# Side-chain changes in a minibinder against a bacterial RES domain-containing protein

The target is a bacterial RES domain-containing protein.

Target sequence: MTSPRASNDANAPFTKIDGVFYRAVDPAYRDGALSGSRYPGRYSSAVQPTLYLSASRDGVAAAMEAHRDNRSGHLEIVSMHVAADRICDLRNASALAAMGIRLEDAVAPWQEVVAAGGTPRSWSVRDRLEALGAQGLVDPSRKAPGLWHLVLFSWNRDDSPTVHVIG

Starting minibinder sequence: PFFTKKDAKNPVKRLEAWIRLSQAVEAGNEEAKAVQKKFIKKYKKNPKLLDDPEQMLEFVKALEKVLKKL

Predicted complex (target, then binder):
């Protein structure tokens, strides 16, 4: 007979998110600030609109340098309030183990795999999390130690995170 | 020893160390906060910091000191 599964909440691998998050947007496209991704990303195919947010302005600062390949465009940081009940924190090794997720799959190269027509292992991480009921994940920054991003698989629908632009 | 120079070249081990730093910062550890703040400041001035072996060595040593105390 299994332990009382609800009494200690020890089998709740998800965490709640309630806070302010940031995204760099083109000012001319500000009305689309809540639009999901349209191109492949680490945790999404081109047909899986996904919202990638930074937990800090510092985490989005590199994107504000929108002069990577042009001289005129600049991005603005948009602040958003997010409330979500079922987020898998990839920084939580116990949660990963409980859900059968390996951190190395999340960090595996994805761009060259997609370019070759394959499915990167990080997409399998996203898909498994969705099948287990996750609404998104916390992604530790590979570049800036101690910073992290919030990746939402859905928002502003029934039984999904709420996201709204502040100011 | 938890975090070595070899670990700094392994993407997964490096990320695991980044995660431990993040957790220490969230727990209020002042040494962890100082290491993070210093790195972020340098990274903003030089986004290619991760590819600079001398600066990464300095950071790895500072990070190792913090992680050993945890």

All structures and outcomes here are computed predictions, and none has been tested by experiment.

## Helix 2 at target R91 and the neighbouring nonpolar patch

Trial 1 introduces S22E/E26D/F39V, and the variant ranks worse than the starting design. In binder helix 2, S22 originally hydrogen-bonds to target R91 and the G146 backbone, while E26 forms a salt bridge with R91. The new E22 takes over that bridge, leaving D26 without a partner, and V39 in helix 3 only grazes target P145, which F39 lay against. The acids may compete for the arginine, but no single mutation can be blamed.

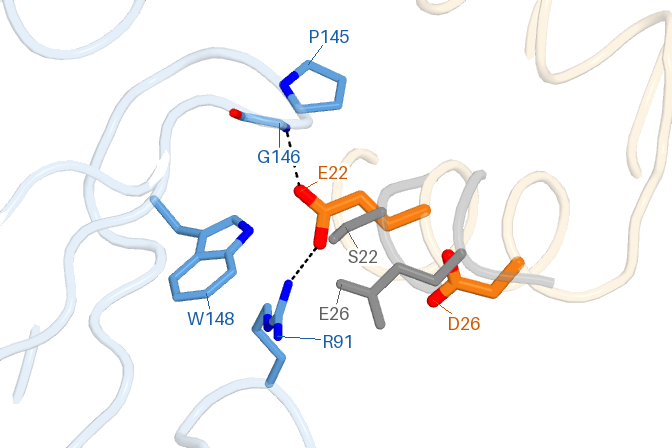
S22E and E26D near target R91, P145, G146 and W148, with old side chains in gray, new ones in orange and target residues in blue. Each close-up shows one of several predicted models, with close polar atoms joined by dashes; only those that persist from model to model count as bonds in the text.

Trial 2 makes S22I alone, and the predicted effect is strongly negative. No reliable binding mode emerges. Isoleucine lacks the hydroxyl that serine offers to target R91 and G146, and its branched side chain is probably too bulky so near the target backbone.

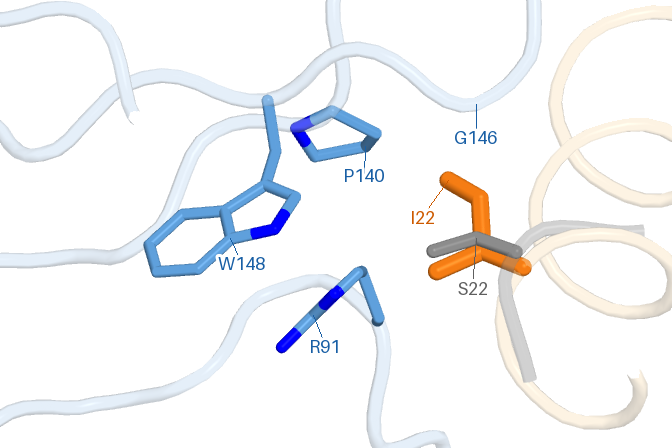
S22I beside target R91, P140, G146 and W148.

In trial 3, I19V/K44R is inferior by the score. Binder I19 rests against target R91, L103 and P140, and the shorter valine no longer reaches L103. In helix 3, K44 forms a salt bridge with target D58, whereas arginine hardly meets it despite carrying the same charge. Either loss could matter.

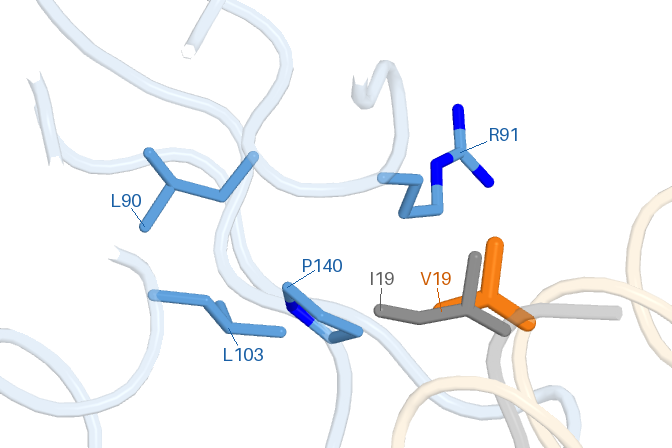
I19V among target L90, R91, L103 and P140.

Trial 4 tests L15F, which ranks worse. The phenylalanine in helix 2 touches the same target residues as leucine: L103, V107, P140 and R142. Elsewhere, binder S22 loses its hydrogen bond to target G146, and binder I40 leaves target D58. The larger ring may nudge the binder out of register.

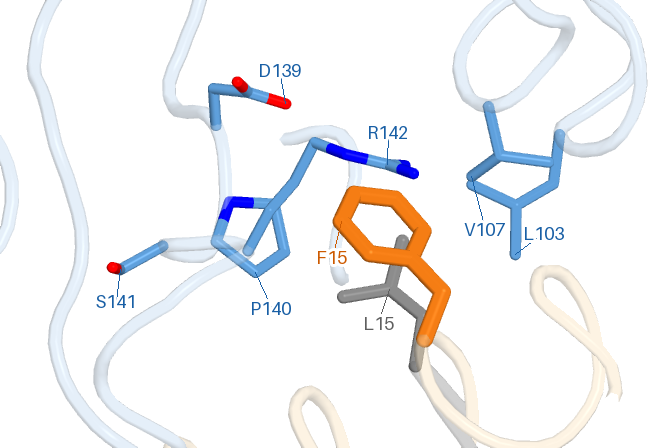
L15F with target L103, V107, P140 and R142.

## Helix 3 and its surroundings

Trial 5 combines E26D/I40L/M56F, and the result is far superior by the score. D26 keeps the salt bridge with target R91, this time with serine at binder position 22. Where I40 touched target D58 and L147, L40 lies along A144, P145 and L147, and binder W18 and Y43 also gain contacts with this loop. F56 in helix 4, like the methionine, makes no lasting target contact. A closer fit to the loop is plausible, though the contributions cannot be separated. All three mutations are carried forward.

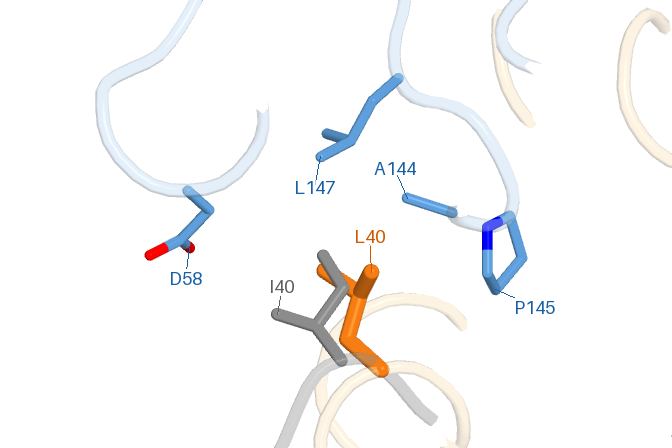
I40L near target D58, A144, P145 and L147.

Trial 6 applies L15E/I19G/S22N to the best design so far, with a strongly negative predicted effect. The complex cannot be modelled with confidence. Glutamate puts a charge where leucine met target L103 and P140, glycine removes the side chain that covered R91 and P140, and asparagine enlarges the serine beside G146. Glycine also tends to destabilize helices, so several causes are possible.

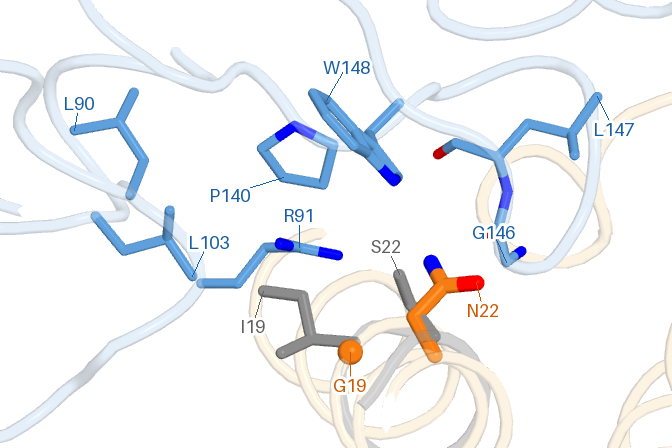
S22N and I19G, overlaid on the earlier design's pose, near target R91, L103, P140 and G146.

In trial 7, P11V/L21T/L40I ranks far worse, and the binder's placement is uncertain. Binder P11 was only marginally in touch with target V107, but L21 covered P145 and G146, a job for which threonine is shorter and more polar. L40I restores the starting residue, which already supported a modelled interface and so seems unlikely to be the whole cause.

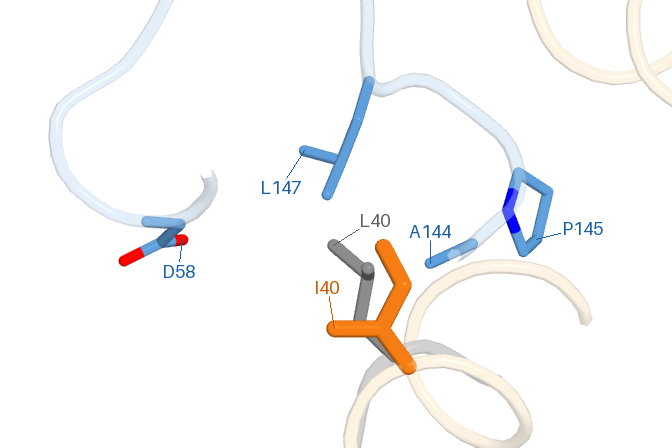
L40I beside target D58, A144, P145 and L147.

Trial 8 changes only K48H, in the binder loop after helix 3, and is markedly inferior by the score. The lysine had no regular partner, and histidine just brushes target K143. Binder V12 loses target V107 as binder L15 gains it, while binder S22 and L50 lose the G146 hydrogen bond and the K143 contact, respectively. These scattered changes do not clearly explain so large a drop.

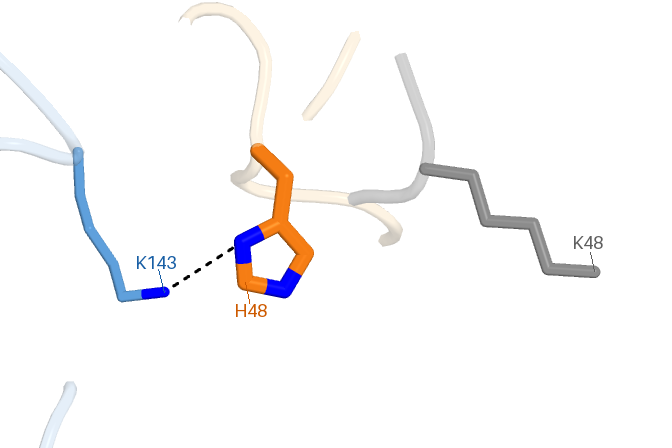
K48H near target K143, with the old binder laid onto the new pose.

Trial 9 pairs the same mutation with another, as T4K/K48H, and the predicted effect is positive. Neither loop position holds a persistent target contact before or after. Binder F39, L40 and Y43 gain contacts with target P145, D58 and A62, respectively, while binder W18 and L40 give up some along the target loop. Comparison with trial 8 points to T4K in this setting, but the contacts reveal no mechanism. Both mutations are retained.

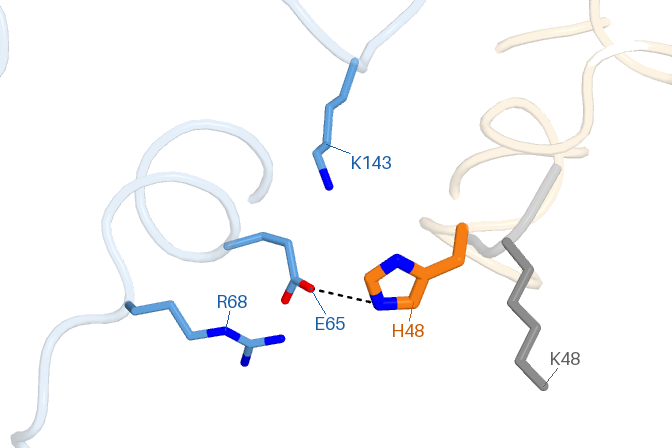
K48H with target E65, R68 and K143.

## The D58 edge and the P145 loop

Trial 10, V12A/L40M/K44Q, ranks much worse than the best design so far. Alanine in helix 2 gives up the contacts that V12 made with target E104 and V107. M40 keeps target L147 but trades D58 for A144, and neutral Q44 cannot replace the lysine's salt bridge to D58. The interface appears to loosen at both ends.

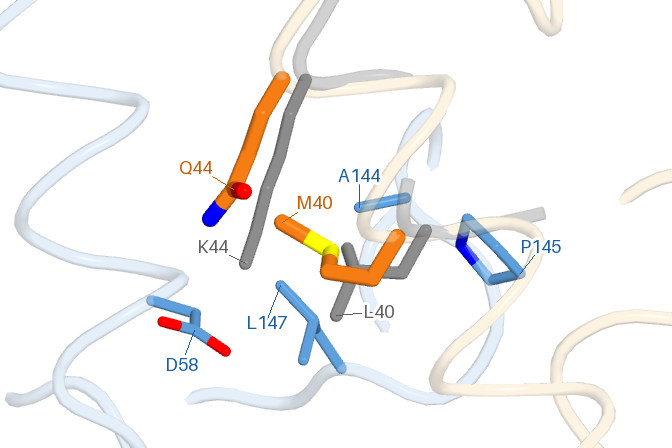
L40M and K44Q near target D58, A144, P145 and L147.

With L40K/Y43F/H48D in trial 11, the predicted effect is strongly negative. K40 forms a salt bridge with target D58, but binder K44 loses its own, and the leucine's contact with target L147 disappears. Y43 spanned target A62, K143, A144 and P145, whereas F43 scarcely reaches K143. D48 stays clear of the target. The variant seems to sacrifice packing merely to relocate a charge pair.

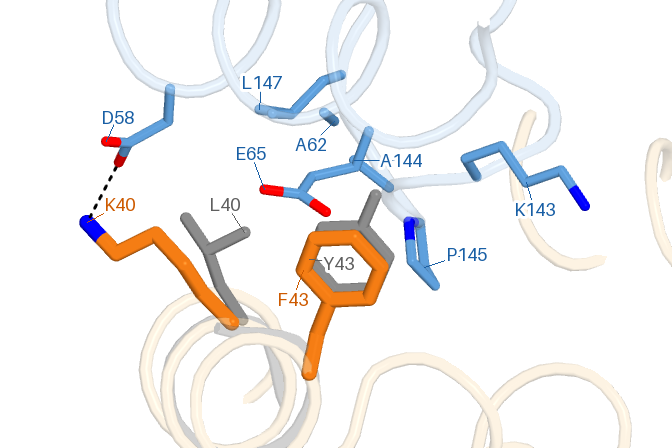
Y43F and L40K with target D58, A62, K143, P145 and L147.

In trial 12, E16R/L21I/Q36F is far inferior by the score and yields no dependable model of the complex. Binder Q36 had hydrogen-bonded to the backbone of target P145 and G146, which a phenylalanine side chain cannot do. L21I reshapes the side chain covering those same residues, and E16R reverses a charge at the fringe of target L103. Losing the amide is a plausible cause, though it is not isolated.

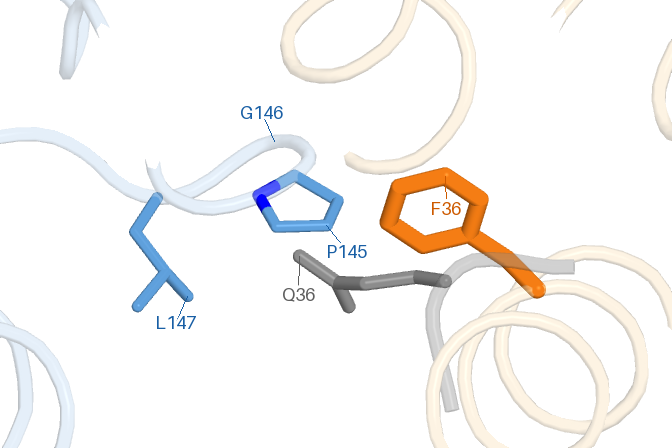
Q36F, superimposed on the earlier design's pose, beside target P145, G146 and L147.

## Contacts along the target loop and R91

Trial 13 makes L15I/I19V, which ranks far worse. I15 keeps target L103 and picks up V107 but loses P140 and R142, while V19 retains R91 and also loses P140. The binder shifts, and its S22 no longer hydrogen-bonds to target R91. These conservative mutations together uncover P140, suggesting that shape matters here as well as hydrophobicity.

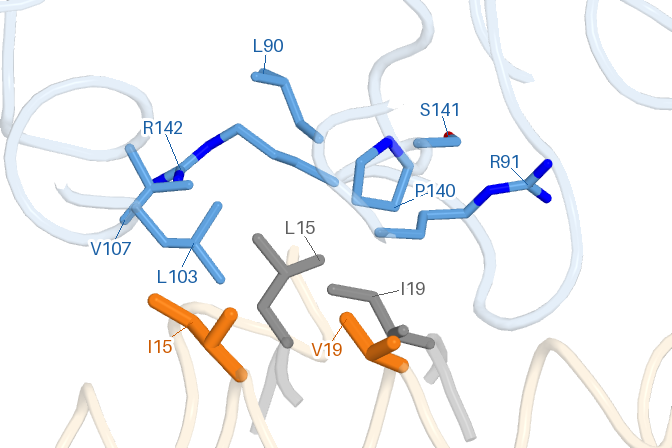
L15I and I19V among target R91, L103, V107, P140 and R142.

Trial 14 introduces W18M/I19W/Y43L, with a large negative predicted effect. Binder W18 hydrogen-bonded to the backbone of target R142, and methionine lies along R142 to P145 without that bond. W19 adds target L103, while L43 loses A62 and K143. The hydrogen bond from binder S22 to target G146 also goes. Added nonpolar contact does not appear to compensate for these losses.

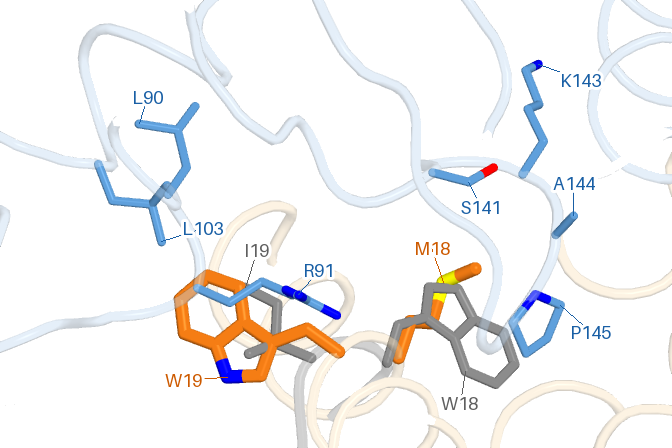
W18M and I19W near target R91, L103, K143, A144 and P145.

In trial 15, D26E/L40A is far inferior by the score. E26 preserves the salt bridge to target R91, but A40 abandons D58 and L147 and only skims P145. Nearby, binder Q36 loses its hydrogen bond to the P145 backbone. The truncated leucine is the likelier cause, although a cost from the longer acid cannot be excluded.

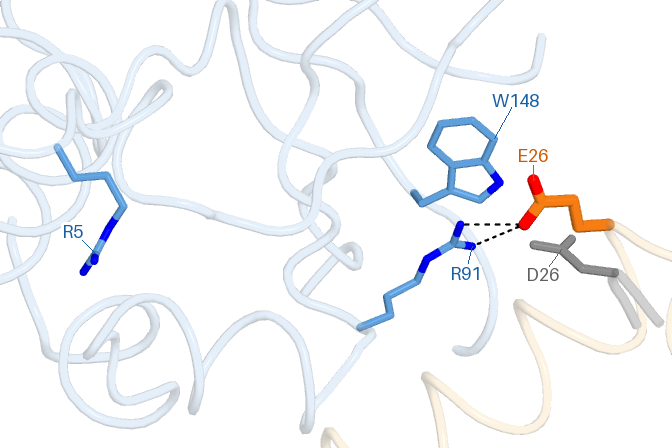
D26E beside target R5, R91 and W148.

Trial 16 isolates D26N, and it ranks much worse. Asparagine is close to aspartate in size but uncharged, and the salt bridge to target R91 vanishes with no steady contact in its place. Binder L15 and L50 also lose target R142 and P145, respectively. This is the most direct evidence that position 26 benefits from a negative charge.

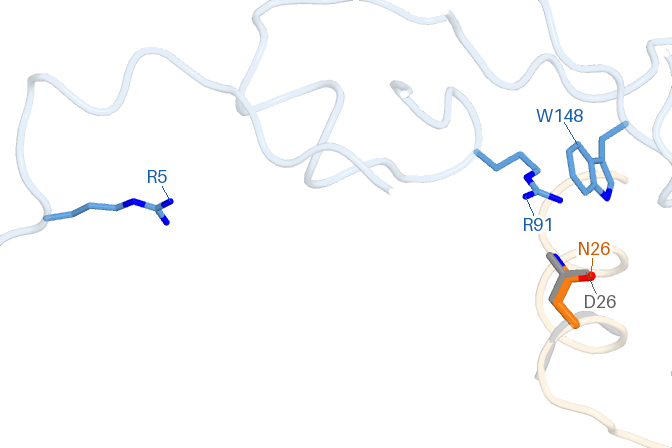
D26N with target R5, R91 and W148.

For S22T/Q36F/Y43L in trial 17, the predicted effect is strongly negative, and no trustworthy binding arrangement is found. Threonine keeps a hydroxyl but adds a methyl group beside target G146. F36 removes the amide that bonded to the target backbone, and L43 removes the ring that spanned target A62 and the loop. Any of these could contribute.

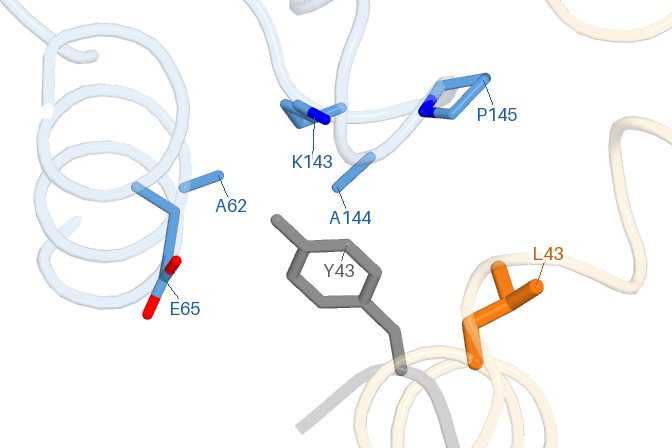
Y43L near target A62, K143, A144 and P145.

Trial 18 makes W18H alone, and it is superior by the score. Tryptophan hydrogen-bonded to the backbone of target R142 and lay against R142 and P145. Histidine bonds to the backbone of R142, A144 and G146 and rests against R142 and K143. Binder L40 and F59 gain contact with target P145, although binder S22 loses its G146 bond and Y43 leaves target A62. A compact ring able to donate and accept hydrogen bonds probably suits this exposed backbone. The mutation is kept.

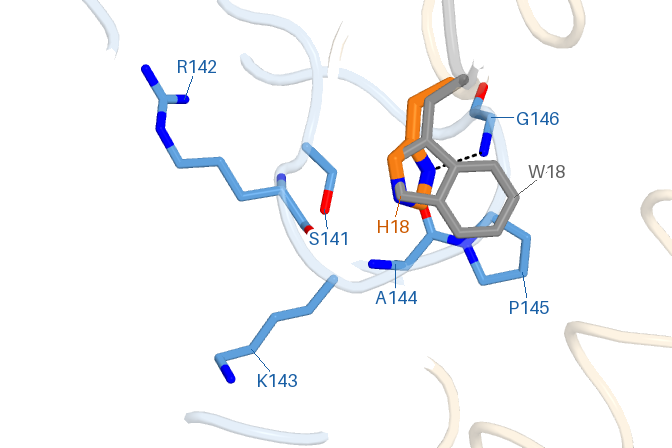
W18H along target R142, K143, A144, P145 and G146.

## The interface as a whole

The best design overall is that of trial 18, carrying T4K/W18H/E26D/I40L/K48H/M56F. It ranks far better than the start, and its interface is predicted with confidence.

Final sequence: PFFKKKDAKNPVKRLEAHIRLSQAVDAGNEEAKAVQKKFLKKYKKNPHLLDDPEQFLEFVKALEKVLKKL

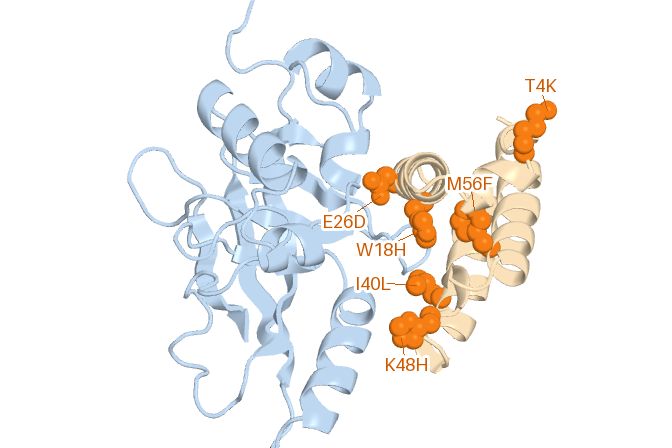
The final complex, with the target in pale blue, the binder in pale orange and side chains that differ from the start as orange spheres.

The predictions favor a binder that meets the backbone of the target's R142 to G146 loop with polar groups, namely histidine at position 18 and glutamine at 36. Binder L21, F39, L40, Y43, L50 and F59 surround target P145 with nonpolar surface. Target R91 is best served by a small serine at 22 and an acid at 26, with aspartate in the top-ranked design. Binder K44 pairs with target D58, and binder D51 with target K143. Binder V12, L15 and I19 cover the target patch that includes V107, L103 and P140.

The predictions argue against a larger side chain at 22, loss of the charge at 26, and changes of size or branching at 15 and 19. Variants that replace L21, Q36, L40, Y43 or K44 also rank worse, though always with other mutations present. Positions away from the interface, such as 4 and 48, can alter the ranking in ways the contacts do not explain, so they should not be assumed neutral.